Scientist: What is the target, and where does the binder sit on it?

Colleague: It is a response regulator receiver domain-containing protein from Balneolaceae. The binder, a nanobody, is modelled against a patch of helices and loops that includes the target's C-terminal stretch.

Scientist: The target sequence is: MEVIMAKKIMLVEDDPLLAIVEEKLITKLGYKVVGKAQSGEEALRIISEIDPDIVIMDVQLAGDLDGIETTLQLHEKHQELPVIFLSGDDNAHVLHRAKQAGCIDFLLKPVSLGALSEPLEKAVKTLSSQTNFAA

The starting nanobody is: EVQLVESGGGVVQPGRSLRLSCAASGFTFSSYLMHWVRQAPGKGLEWIGNIARLGGTRYNPSLKSLVTISRDDSTNTLYLQMNSLRAEDTAIYYCARSIPGIPGIDYWGKGTLVTVSS

A model of the two together, with the target as the first chain:
Amino acid sequence: MEVIMAKKIMLVEDDPLLAIVEEKLITKLGYKVVGKAQSGEEALRIISEIDPDIVIMDVQLAGDLDGIETTLQLHEKHQELPVIFLSGDDNAHVLHRAKQAGCIDFLLKPVSLGALSEPLEKAVKTLSSQTNFAA
Amino acid sequence: EVQLVESGGGVVQPGRSLRLSCAASGFTFSSYLMHWVRQAPGKGLEWIGNIARLGGTRYNPSLKSLVTISRDDSTNTLYLQMNSLRAEDTAIYYCARSIPGIPGIDYWGKGTLVTVSS
């Protein structure tokens, strides 16, 4: 297999204008956005169908679940799926909750091309270094 | 200080069942993905399965019908139920923890030996 496929990104963002900007940045970095959602409930449904490689997850979402609660539920079935959080708020409580839910990184919005590059590379590295014991 | 201490190992006859325990301390047990892994004499590590924070389980397909993993967050204890034991199930059994979404085991227990004698 000589073709290296672009990693598939699920983008969860409740602000449609920010989602457009974020998708453009993700695409420019060489990734493919394969799904988008504005709420945690919608994200859980779509992710189960499309099986993405990485999730970029806004902490504040439409609906009843925030992005951190969504990630807790997501990881029940998708136990090794890397998540990068985006948030407009980085107070200590939010940061603590995000870390406990299990994230590759936590970024303040609005995000730049440079701010996304390193977290996405880190997430890609985690995909290639997943535990061999799960043979 | 993080600790994972397995117990319940020993000598057991083929065909019997055995329940292993793993006592956890020094961390918020309910926040971690917990695994069982075994190593038979002269062989590599074999993943048995895991259990997520809310009880979702995954198993090595070759062992799925023979094992059940459970957790009790009120006592910080992970369990492995093994049924219909065979000589090939003789191994050191380890519990281990990981963070969901972060690959790799970040802490291993000391292990407990199970010997299934013919």

How are the edits judged?

Colleague: All structures and outcomes here come from computer predictions, not measurements. Each round is compared with the parent sequence, meaning the best design so far. Numbering runs sequentially along each chain, with no antibody scheme.

Scientist: Is this binder improved by L33Q/L54N/G55K?

Colleague: It appears not; predicted binding worsens. In the parent sequence, CDR1's L33 rests against target Q79, while CDR2's L54 and G55 hydrogen-bond through their backbones to target E76. The variant cannot be placed reliably, and no single edit can be blamed.

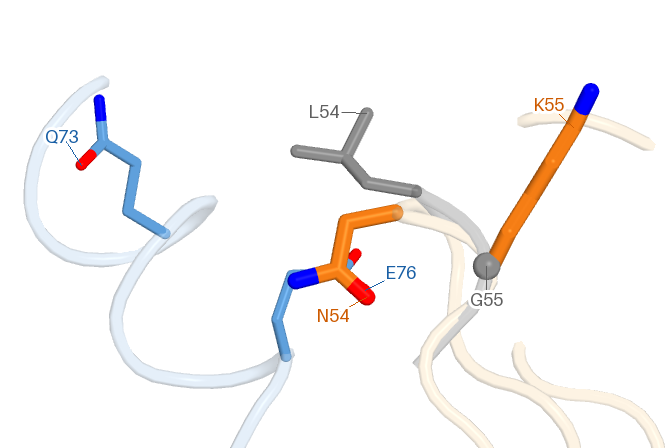
L54N and G55K are overlaid on the parent pose near target Q73 and E76, with old side chains gray, new ones orange and target residues blue. Dashes in these pictures mark polar contacts in a single prediction; the text goes by what most predictions agree on, which may be fewer bonds.

Scientist: Explain briefly how G101S changes binding.

Colleague: It erodes predicted binding. G101, in CDR3, makes a backbone-to-backbone hydrogen bond with target Q79, and with serine the binding mode becomes uncertain. Glycine may allow a loop shape that other residues adopt less easily.

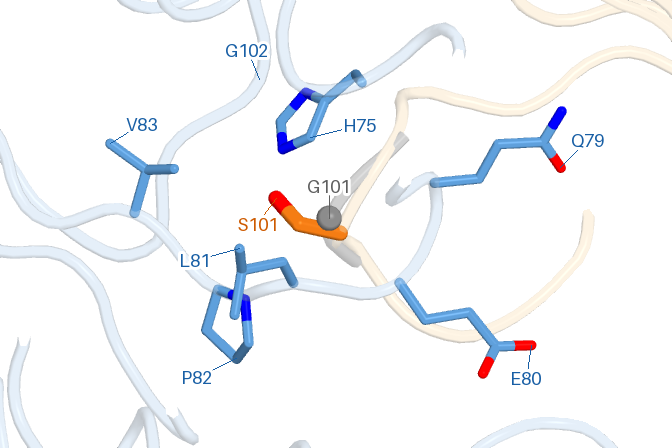
G101S is shown with target H75, Q79, E80, L81 and P82.

Scientist: Suppose I claim that R53S/R58S/P100V binds better than the parent sequence. Do you agree?

Colleague: I disagree; it is predicted to bind worse. The two CDR2 arginines hydrogen-bond to the target backbone, R53 at Q100 and A101, and R58 at K77. CDR3's P100 lies against target H75. Serines probably lack that reach, but the variant has no dependable pose to confirm it.

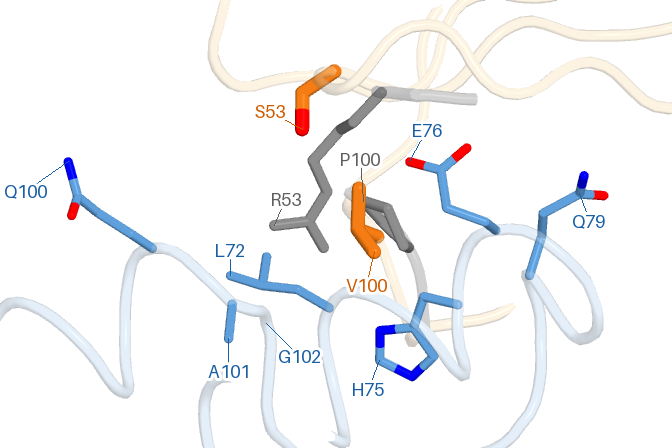
P100V and R53S appear near target L72, H75, E76, Q100 and A101.

Scientist: Is A52N predicted to improve on the parent sequence?

Colleague: No, it is a step backward. CDR2's A52 sets its methyl group against target E76. Asparagine leaves the placement unresolved, perhaps because it needs more room.

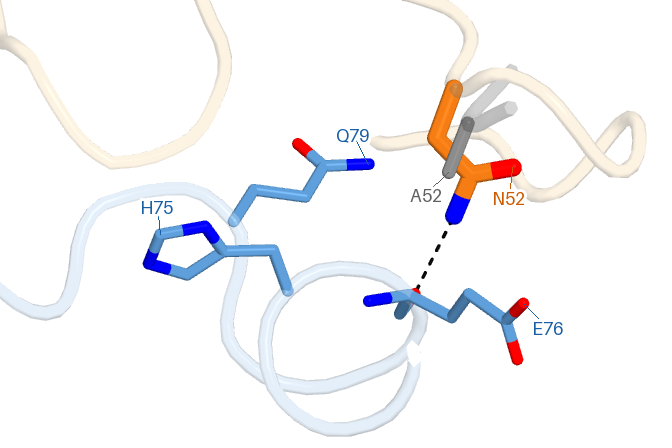
A52N is drawn beside target H75, E76 and Q79.

Scientist: Does R53Y/G55K/G101Y improve the binder?

Colleague: Apparently not; modelled binding weakens. The edits remove the arginine that bonds to target Q100 and A101, and put large side chains on two glycines whose backbones bond to target E76 and Q79. No trustworthy pose emerges, and the effects cannot be separated.

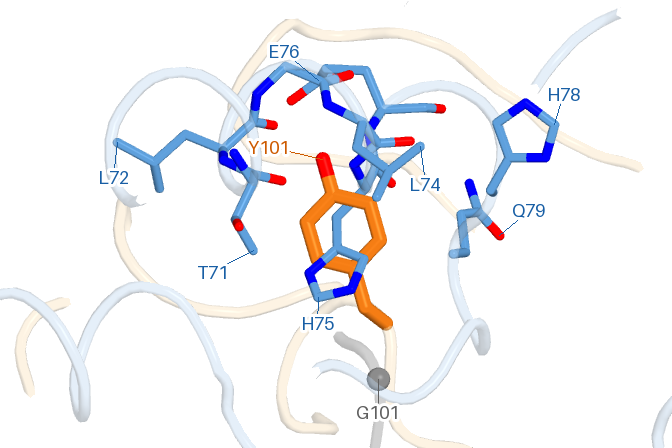
G101Y is overlaid on the parent pose near target L72, H75, E76 and Q79.

Scientist: What does A52R do?

Colleague: It reduces expected binding. Arginine might seem a natural partner for the acidic target E76, yet the alanine's contact gives way to an uncertain pose. Size plausibly matters more than charge here.

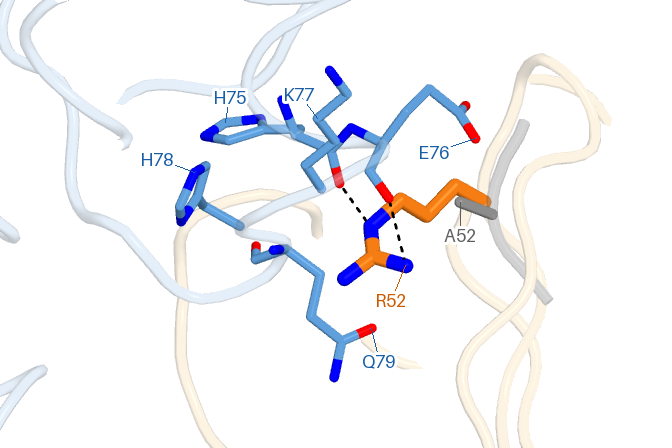
A52R is shown with target H75 through Q79.

Scientist: The G56T variant is a better binder: agree or disagree?

Colleague: Agree, it binds better in the prediction and becomes the parent sequence. CDR2's G56 holds target E76 by its backbone alone. Threonine keeps that bond, adds a side-chain hydrogen bond and nestles against the glutamate. Its hydroxyl suits a carboxylate, which probably outweighs the loss of binder G55's bond to E76.

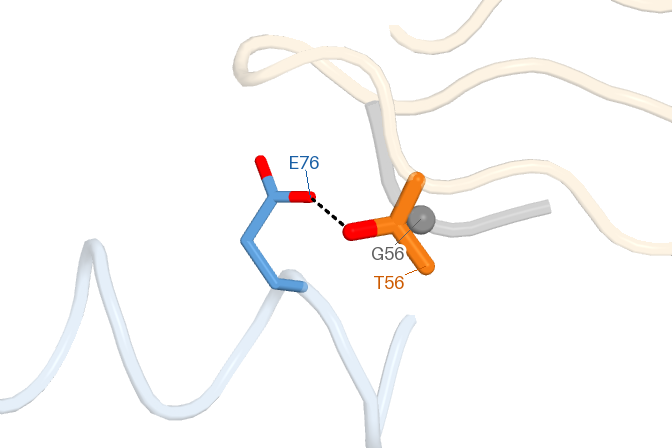
G56T is shown beside target E76.

Scientist: Would A52V be an improvement on this parent sequence?

Colleague: No, it is a large predicted step backward. Where alanine fits against target E76, valine yields no reliable placement. Valine is nonpolar too, so its branched bulk is the likelier problem.

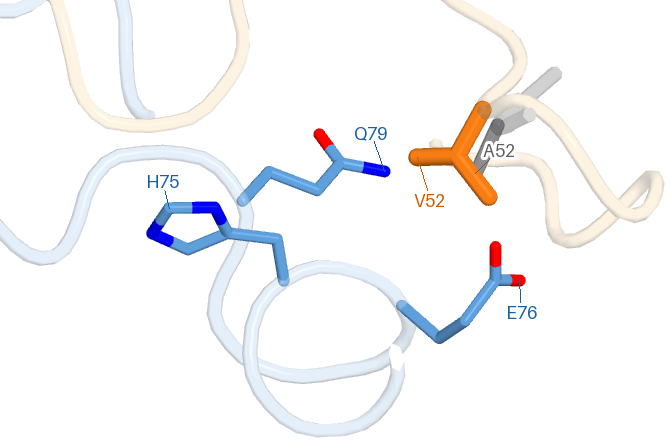
A52V appears with target H75, E76 and Q79.

Scientist: With T56 in place, is the binder improved by A52N?

Colleague: It appears not; computed binding is far worse, and the pose is again unsettled. Asparagine, arginine and valine differ chemically but all exceed alanine in size, which suggests a tight space beside target E76.

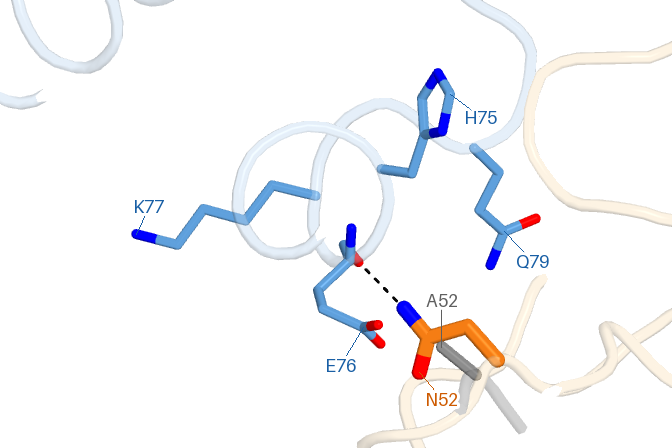
A52N is drawn with target H75, E76, K77 and Q79.

Scientist: How does S31Y/L54F/I99R change binding?

Colleague: It boosts predicted binding, and all three edits carry forward. In CDR1, S31 only grazes target Q100, whereas the larger tyrosine lies against it. F54 keeps leucine's contacts with target E76. In CDR3, I99 just brushes target G102, while arginine reaches the backbone of target K99 with a hydrogen bond.

Elsewhere, binder G104 gains a backbone bond to target E80, while binder R53 lets go of target A101 and binder I105 of target F133. The credit belongs to the combination.

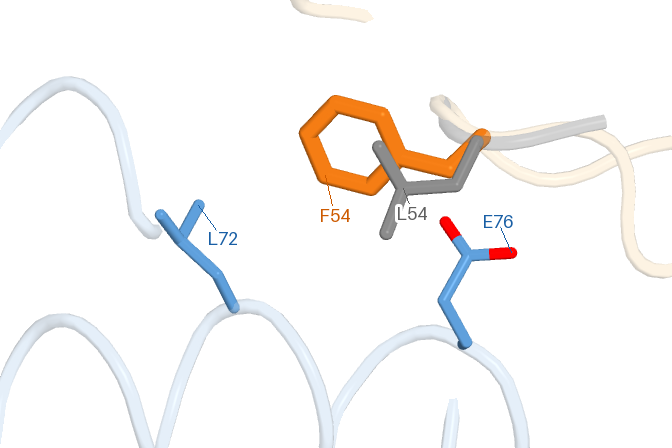
L54F is shown near target L72 and E76.

Scientist: Say I claim that F54L/R58K beats that parent sequence. Would you agree?

Colleague: I would; it is modelled to bind better and becomes the parent sequence. The restored leucine touches target L72 as well as E76, a good aliphatic match. R58 by now only skims target K77, Q79 and A135, whereas lysine bonds to the K77 backbone and leans on Q79.

Binder G55 also regains its bond to target E76, and binder W47 and R53 pick up contacts with target A134 and L72, respectively. Either edit, or both, could be responsible.

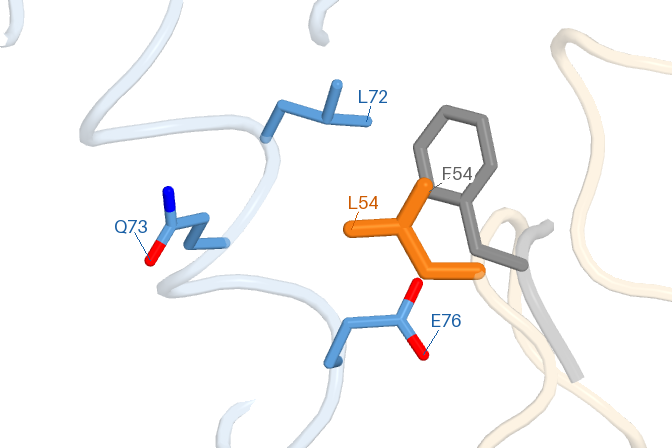
F54L appears with target L72, Q73 and E76.

Scientist: Is G55K/G101V expected to be an improvement?

Colleague: No, it is a predicted setback. K55 keeps the backbone bond to target E76. V101 keeps the one to target Q79, adds another to Q130, and touches target H75, E80, L81, P82 and I104. Binder R53 and R99 gain bonds too, but K58 loses its bond to target K77, and P103 its contact with target E80. The contacts do not clearly explain the decline, though replacing glycines may strain the loops.

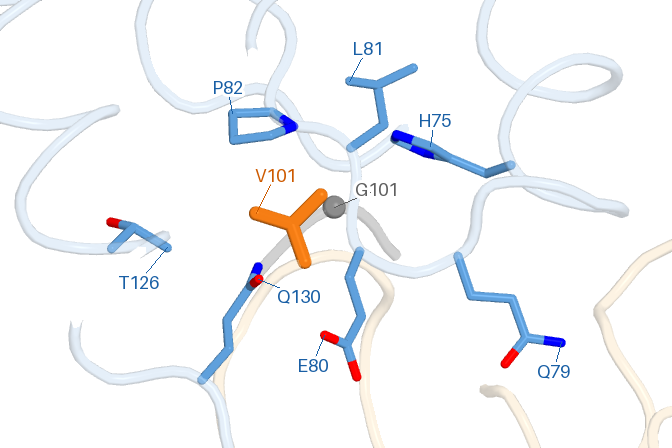
G101V is shown among target H75, Q79, E80, L81, P82 and Q130.

Scientist: Is the binder improved by R53L?

Colleague: It appears so; predicted binding strengthens, and the edit is kept. Leucine retains the contact with target L72 and the backbone bond to E76, giving up arginine's bond to the target Q100 backbone. That bond seems dispensable, and a compact hydrophobic side chain may suit L72 better than a long, charged one.

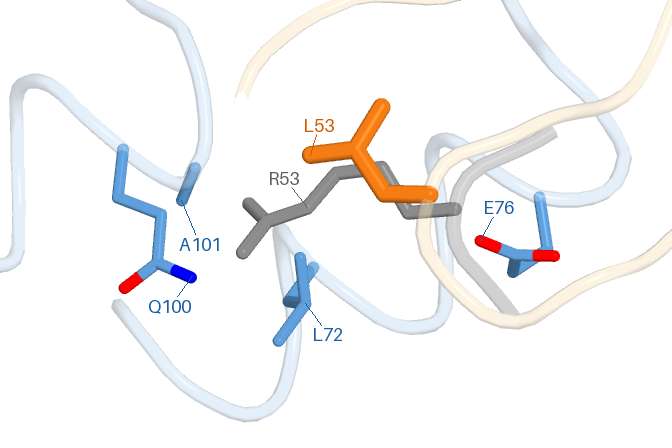
R53L is drawn with target L72, E76, Q100 and A101.

Scientist: Briefly, what does L33D/P103A do to binding?

Colleague: It sharply erodes it in the prediction. Binder L33 covers target Q79, and CDR3's P103 sits against target E80, T126, S129 and Q130. The variant has no convincing pose. Burying a charge or losing proline's rigid ring could each be costly, but neither is tested alone.

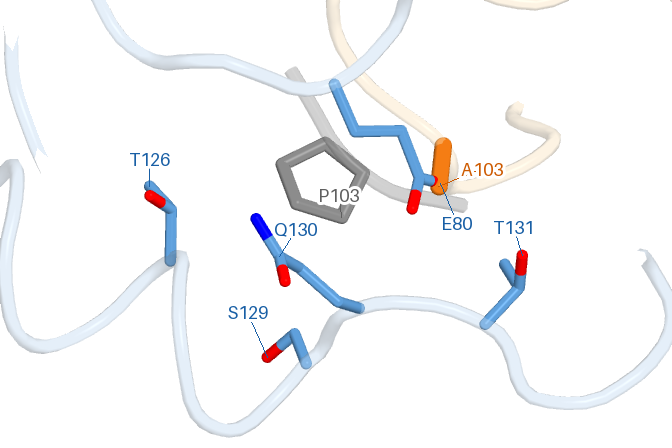
P103A is overlaid on the parent pose near target E80, T126, S129 and Q130.

Scientist: H35F/G55L/R99Y binds better than the parent sequence: agree or disagree?

Colleague: Disagree; it is computed to bind far worse. Beforehand, CDR1's H35 meets target F133, G55 bonds to target E76, and R99 has only a faint touch on target Q79 and K99. Afterward the placement is too uncertain to show which edit does the harm.

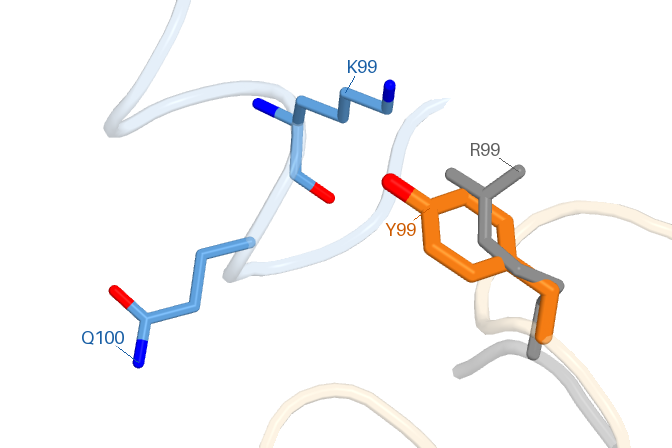
R99Y is overlaid on the parent pose beside target K99 and Q100.

Scientist: Is R99K predicted to be an improvement?

Colleague: No, it is roughly equal, so R99 stays. Both side chains are long and positive, and both merely brush target Q79 and K99, which fits an exchange at the interface's edge.

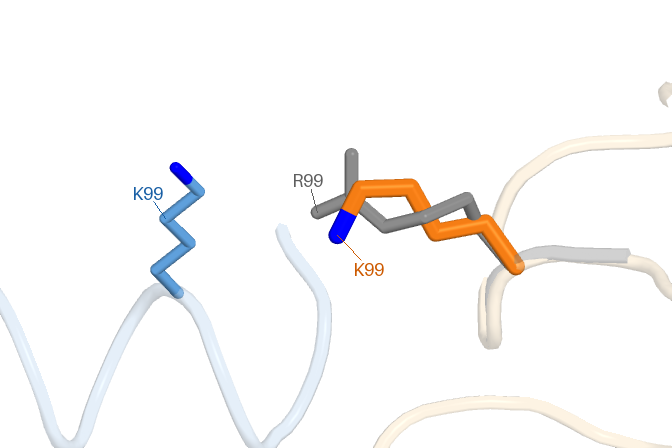
R99K is shown beside target K99.

Scientist: Which design ranks highest overall?

Colleague: The one carrying S31Y/R53L/G56T/R58K/I99R. It is predicted to bind far better than the start, with a confidently modelled interface.

Its sequence is: EVQLVESGGGVVQPGRSLRLSCAASGFTFSYYLMHWVRQAPGKGLEWIGNIALLGTTKYNPSLKSLVTISRDDSTNTLYLQMNSLRAEDTAIYYCARSRPGIPGIDYWGKGTLVTVSS

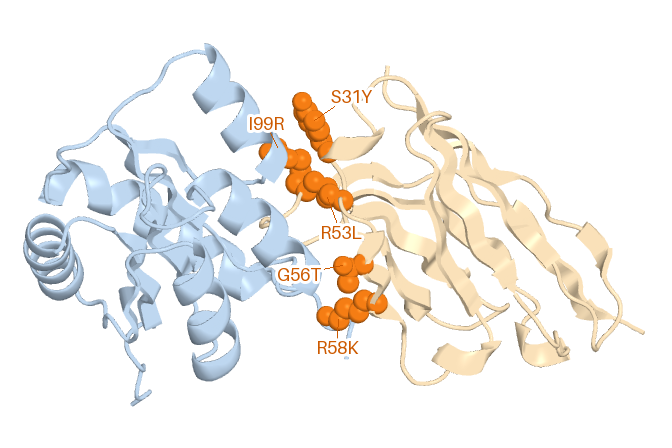
The whole final complex has the target in pale blue and the binder in pale orange, with side chains that differ from the start as orange spheres.

Scientist: So what does this target want from a binder?

Colleague: The predictions favor a CDR2 that surrounds target E76 with backbone hydrogen bonds from positions 53 to 56, plus a threonine hydroxyl at 56. They favor a small alanine at 52, and leucines at 53 and 54 against target L72. Of the retained edits, only G56T and R53L show their benefit in isolation.

Target Q79 is the other hub, held by binder L33, N50, K58 and the G101 backbone. Around it, binder P100 meets target H75, P103 lies against target E80 and the C-terminal stretch, and the aromatic Y31 meets target H96 and Q100. Binder H35, W47 and I105 gather around the ring of target F133, while binder position 99 accepts arginine or lysine.

The predictions argue against enlarging binder A52 or replacing G101, even when a variant gains contacts. They also disfavor polar residues at 33, bulk at 55 and alanine at 103, although that evidence comes only from combined edits.